# Designing a minibinder against MA_4245

A phenylalanine sits at the heart of this site on UPF0251 protein MA_4245 from Methanosarcina acetivorans. The 63-residue starting binder reaches it from both its first helix, which lies against the target's helices, and its third strand, which pairs with a target strand. All structures and outcomes here are computed, so experiments might tell a different story.

Target sequence: MKKCRGRPKCPRRVEQTPDITYFKPRGVPLSDLEVVSLTVEELEALRLVDIEGLRQEDAASRVGISRRAFWEDLKSARMKVAIALSKGKAIEIKGGNYIRAESSDINEDADT

Starting binder: EFIIEVESEAEMVKRVAEGMVEAIERYAKNKGQLVTQPLRIKLGDRIYDLEITVSPEGLAELQ

Backbone model:
Amino acid sequence: MKKCRGRPKCPRRVEQTPDITYFKPRGVPLSDLEVVSLTVEELEALRLVDIEGLRQEDAASRVGISRRAFWEDLKSARMKVAIALSKGKAIEIKGGNYIRAESSDINEDADT
Amino acid sequence: EFIIEVESEAEMVKRVAEGMVEAIERYAKNKGQLVTQPLRIKLGDRIYDLEITVSPEGLAELQ
């Protein structure tokens, strides 16, 4: 039996997290645009495969999920970006089901 | 400003993803201050004139 709270997706391990990111056509106010929501784990999938060049099996292992679940995240991410570009929509990065893979182990004695 | 020329939609998606990651990194480097940067991509005869914004509070104040 799985221990992930009923049906929700298992958390993805994510190495980078943004606060909020928008991508949009220049010169059009955000209020005039439809918005496509890209989750943090979807952006991580793009980063690992399409930027860093990992094989999907290796990227899935790094994220901590099955290959099938990772492929779904990647497919969704690619489709969302393509839709936003072709239809002139905004993209915002928010939400998702993830945990950070490495919090920086910055010692508490670092002067922040 | 310069324009990034690509030969396919797949490459365009990669360049957009790179731009988003770069903007997030600049935001962190700028101590969490608002970052806005342009991204211009050419695919064939089409130019996509885009911008990327990273904000500390979700840009609620931009509405």

Each variant is built on the best design so far, called the reference, and compared with it. Residues belong to the binder unless marked as the target's.

## The paired strand and second helix

Problem: What follows from E51Y and T53M in the third strand, with G58V in the second helix?

Solution: Predicted affinity is lower. In the reference, E51 and T53 make backbone hydrogen bonds to target K24 and Y22, respectively, and G58 grazes target I20. Tyrosine cannot reproduce E51's salt bridge to target K24, a plausible cost, but the variant has no reliable structure to check.

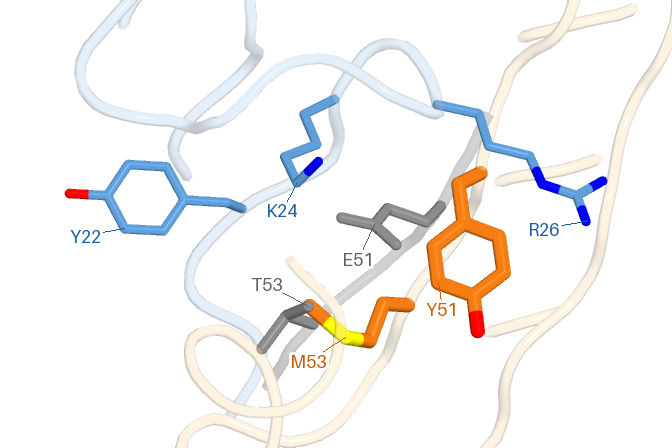
E51Y and T53M beside target Y22, K24 and R26, with old side chains gray, new ones orange and target residues blue. Here and below, any dashes link polar atoms that lie close in one sampled model; the text follows the consensus of the predictions, so the two can differ.

Problem: How does E57P in the second helix fare?

Solution: Predicted affinity is about the same, so the reference stays. Glutamate has no lasting target contact, whereas proline rests against target D19. Neither this nor new contacts along the first helix bring a clear benefit.

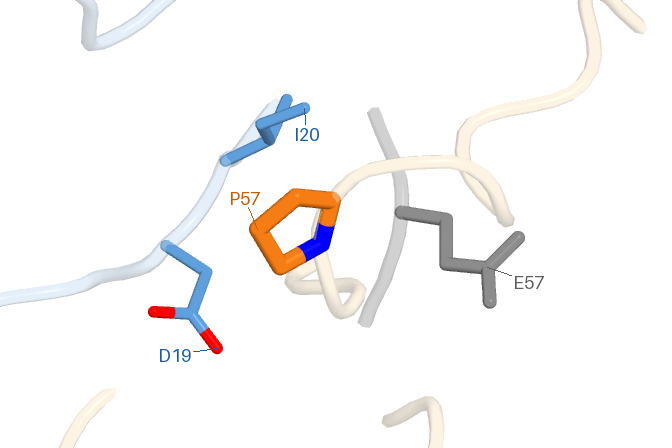
E57P near target D19 and I20.

Problem: What about T53Y and V54N in the third strand?

Solution: The calculation has no clear preference, and neither is kept. Y53 preserves the backbone bond and packing with target Y22, while polar N54 largely loses valine's contact with target T21. S55 loses its backbone bond to target I20, perhaps offset by new packing from L39 and P56.

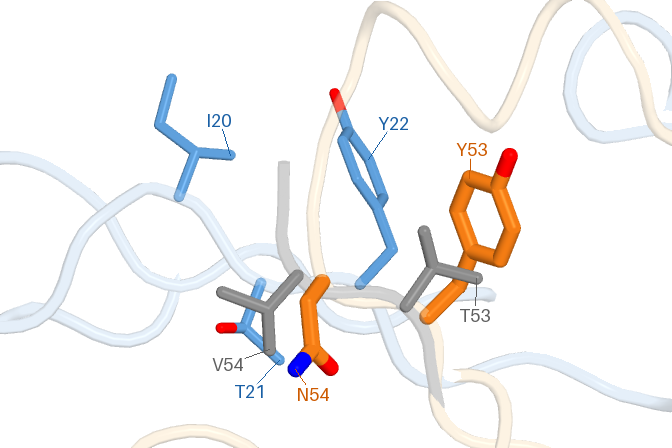
T53Y and V54N along target I20, T21 and Y22.

## The first helix and paired strand

Problem: What happens with V21W in the first helix and D49I in the third strand?

Solution: The pair is predicted to destabilize the complex. V21 normally nestles against target R47 and I51, and D49 forms a salt bridge and backbone bond with target R26. Tryptophan may be too bulky, and isoleucine removes the charge, but the variant's placement is too uncertain to confirm either cause.

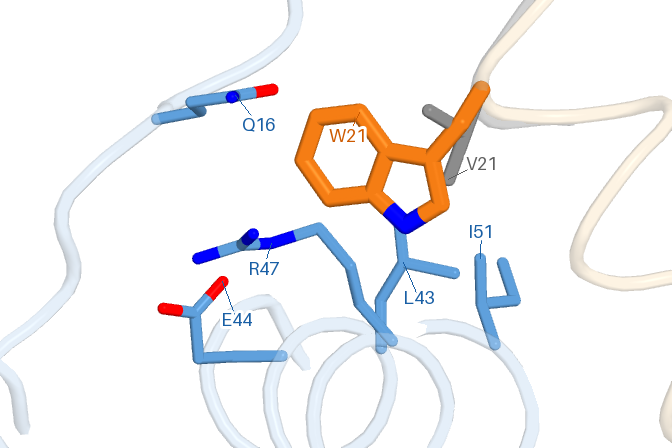
V21W among target L43, R47 and I51.

Problem: How do the strand substitutions D49E and L50F fare with G58S in the second helix?

Solution: The variant is slightly disfavored by the calculation. Glutamate retains the charge that D49 offers target R26, and phenylalanine remains hydrophobic where L50 meets target F23. Larger side chains may fit less well, although no dependable arrangement emerges to show this.

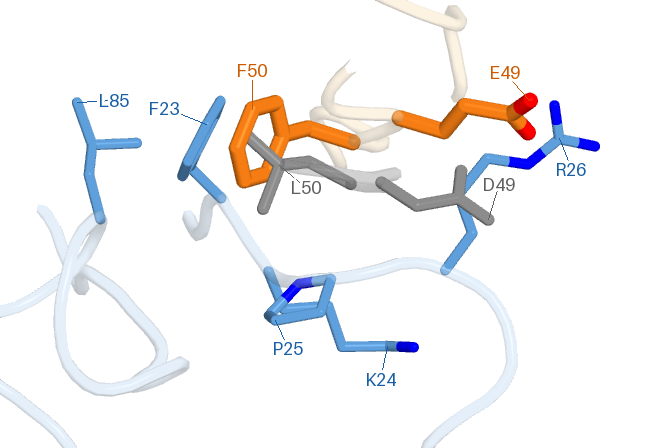
L50F and D49E near target F23, R26 and L85.

Problem: What does I24R alone do in the first helix?

Solution: Predicted affinity hardly moves, and isoleucine stays. Arginine trades packing against target P18 for hydrogen bonds to target Q16 and T21 and the backbone of target T17 and D19. This edge of the site appears to accept either chemistry.

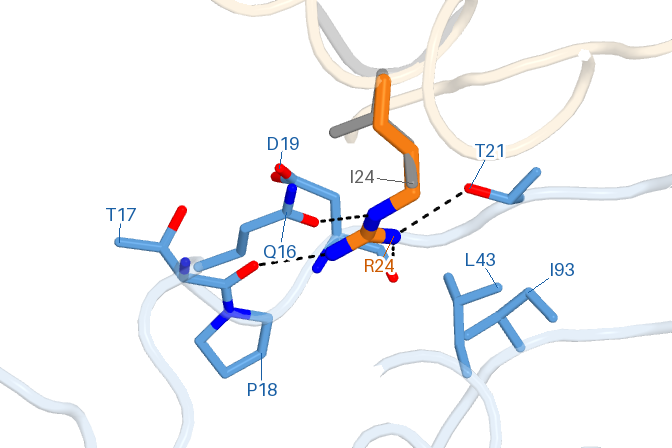
I24R beside target Q16, T17, P18, D19 and T21.

Problem: What comes of E1M at the amino terminus, with V21A and G58S in the helices?

Solution: The calculation disfavors this variant. Methionine cannot form E1's salt bridge to target R26, and alanine offers target R47 and I51 less surface than valine. Either loss could matter, since the new contacts cannot be established.

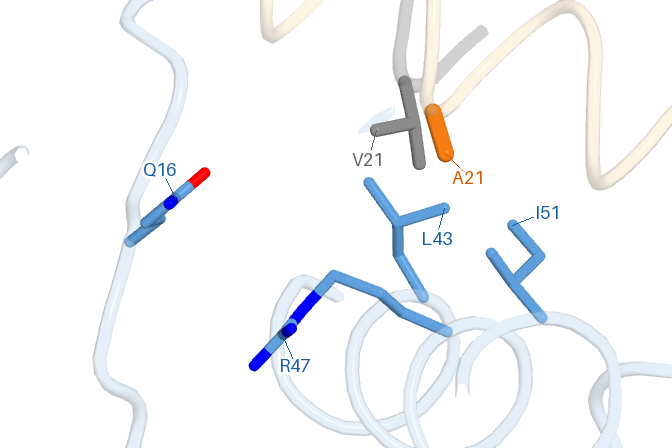
V21A facing target L43, R47 and I51.

Problem: What if the first helix takes V21Q and E25Q, and the loop after the third strand takes S55K?

Solution: Predicted affinity is lower. In the reference, E25 only brushes target Q16, and S55 bonds to target I20 through the backbone; the variant's geometry is unresolved. Every variant replacing V21 is disfavored, suggesting that a compact, branched hydrophobe suits it, though each carries other substitutions too.

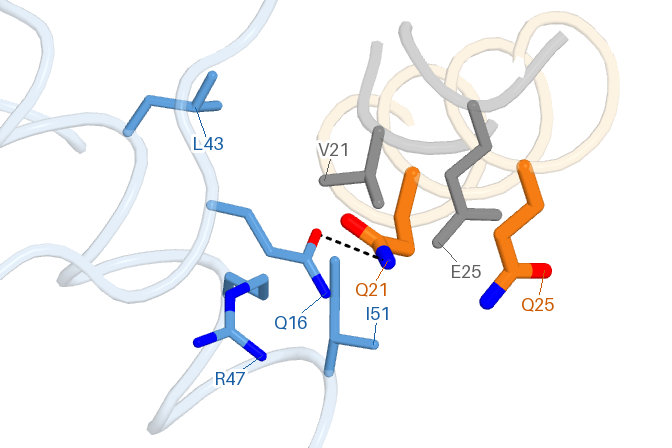
V21Q and E25Q near target Q16, R47 and I51.

## The edges of the interface

Problem: How does the terminal substitution E1G combine with G58S in the second helix?

Solution: Predicted affinity is essentially unchanged, and the starting design remains the reference. Position 1 loses its salt bridge to target R26, while serine, like glycine, only skims target I20. Both changes seem tolerable, which points toward V21A as the liability in the earlier E1M variant.

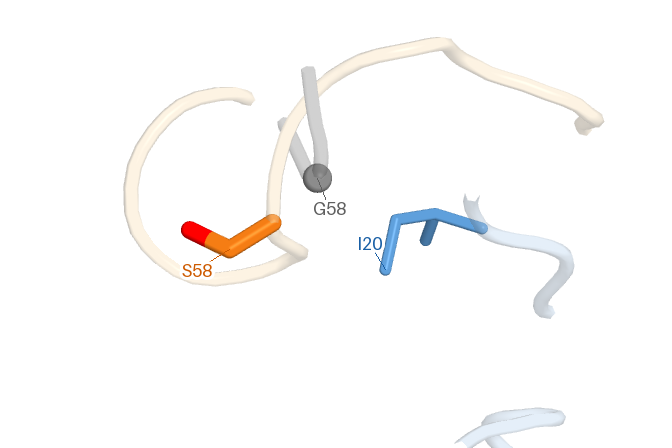
G58S beside target I20.

Problem: What results from Y27H in the first helix, T53I in the third strand and S55G just beyond it?

Solution: Predicted affinity is far higher, and this variant becomes the reference. H27 retains tyrosine's hydrogen bond and packing with target D19. I53 and G55 preserve the backbone bonds to target Y22 and I20, while side-chain packing at 53 shifts from target Y22 to K24. Elsewhere, A60 and E61 reach target Y22, and I24 meets target Q16.

Isoleucine suits strands, and glycine permits turns that other residues resist, so the second helix may settle more comfortably. The modest contact changes do not fully explain so large a gain, and no single substitution can take credit.

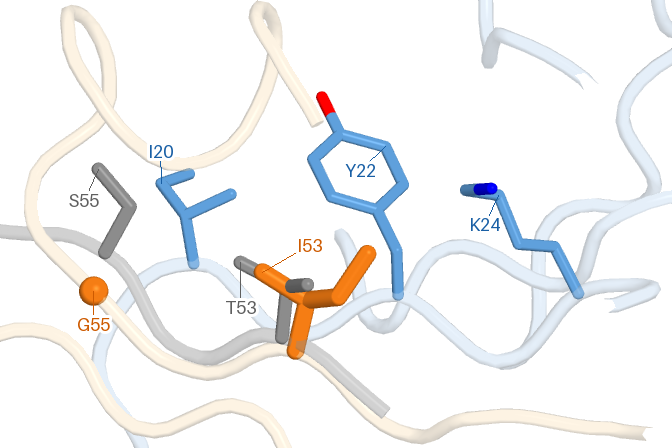
T53I and S55G along target I20, Y22 and K24.

## The strand's inner face and neighboring helices

Problem: What is the effect of I52A in the third strand with E61L in the second helix?

Solution: The pair is predicted to stabilize the complex and is carried forward. In the current reference, I52 only grazes target T21, Y22 and F23, yet the smaller alanine packs against that phenylalanine, perhaps because the strand can sit closer. L61 gives up glutamate's contact with target Y22. Nearby, I53 and A60 lose packing, while L59 meets target I20 and L62 meets target Y22 and K24. Either substitution could drive the gain.

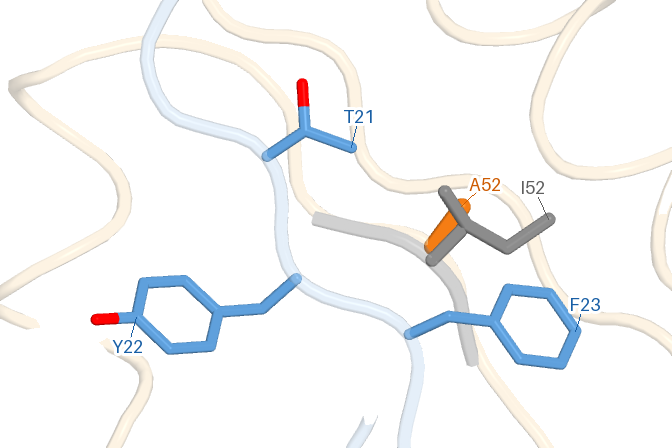
I52A beside target T21, Y22 and F23.

Problem: What does L50Y alone do in the third strand?

Solution: It is favored by the calculation and joins the reference. Leucine touches target F23 and L85. Tyrosine keeps both, extends to target K24, P25 and K89, and hydrogen-bonds to the backbone of target A84 and K89. Its ring probably fills the space more fully while its hydroxyl finds polar partners. The earlier phenylalanine lacks that hydroxyl, but its different background prevents a clean comparison.

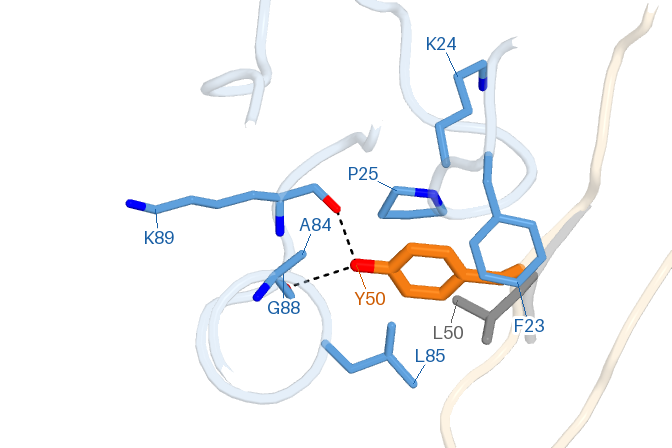
L50Y among target F23, P25, A84, L85 and K89.

Problem: How does I24R in the first helix fare now, alongside Y48F in the third strand?

Solution: Predicted affinity is slightly lower, so the reference stands. I24 touches target Q16, P18 and T21, whereas arginine engages only the threonine, without its earlier network of hydrogen bonds. F48 keeps tyrosine's packing against target L85. The narrower contact at 24 may be the cost, but contacts shift elsewhere and Y48F could contribute.

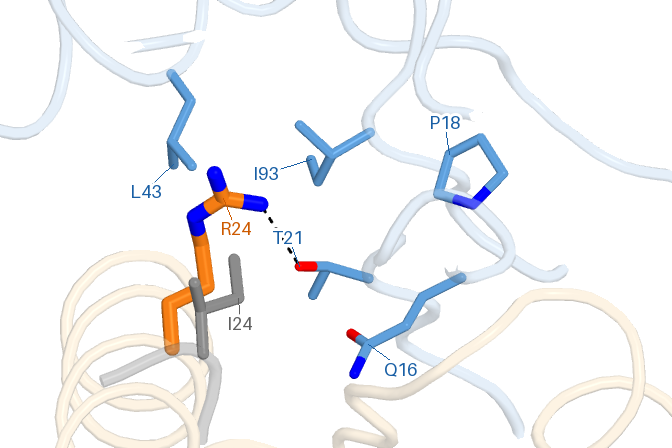
I24R near target Q16, P18 and T21.

Problem: What happens with M12V and M20I in the first helix, plus Y50G in the third strand?

Solution: The calculation rates it about level with the reference, which is retained. Glycine loses tyrosine's hydrogen bonds and nearly all its packing, and V12 scarcely reaches methionine's partner, target L85. Meanwhile, binder I20 keeps methionine's contact with target F23 and adds target L43 and I93, and E51 and I53 gain packing. These gains may compensate, so Y50 appears helpful without being indispensable.

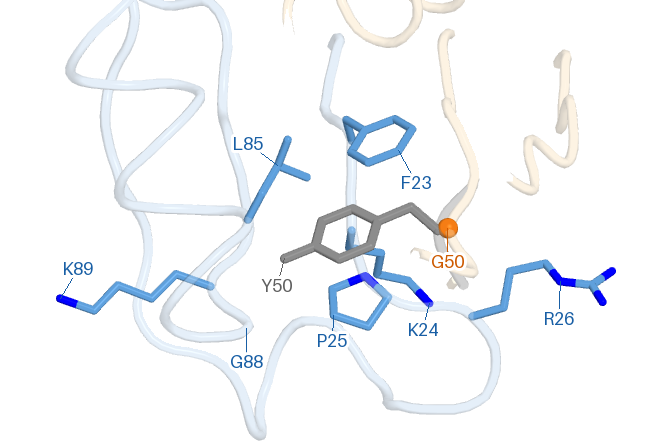
Y50G beside target F23, P25, L85 and K89.

## The whole interface

The best design carries Y27H, L50Y, I52A, T53I, S55G and E61L. Its predicted affinity is far higher than the starting binder's, and its interface is modelled with confidence.

Final binder: EFIIEVESEAEMVKRVAEGMVEAIERHAKNKGQLVTQPLRIKLGDRIYDYEAIVGPEGLALLQ

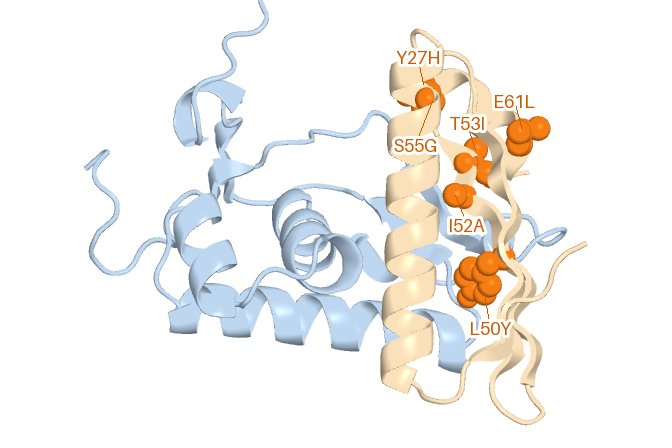
The final complex, with the target pale blue, the binder pale orange and substituted side chains as orange spheres.

The predictions favor a binder whose positions 49, 51, 53 and 55 pair with the backbone of target R26, K24, Y22 and I20, with acidic side chains at 49 and 51 meeting the positive charges. Along the first helix, they favor a hydrophobic face at 13, 16, 17, 20 and 21, covering target F23 and the adjoining helices.

Tyrosine at 50, combining packing with hydrogen bonds, is the only individually isolated gain. H27, I53 and G55 are favored as a group, as is small A52 together with L61. The calculations discourage bulky, tiny or polar replacements for V21 and loss of the strand's acidic residues, although that evidence comes from combined substitutions. Extra contacts at the rim, as with R24 or P57, do not by themselves raise predicted affinity.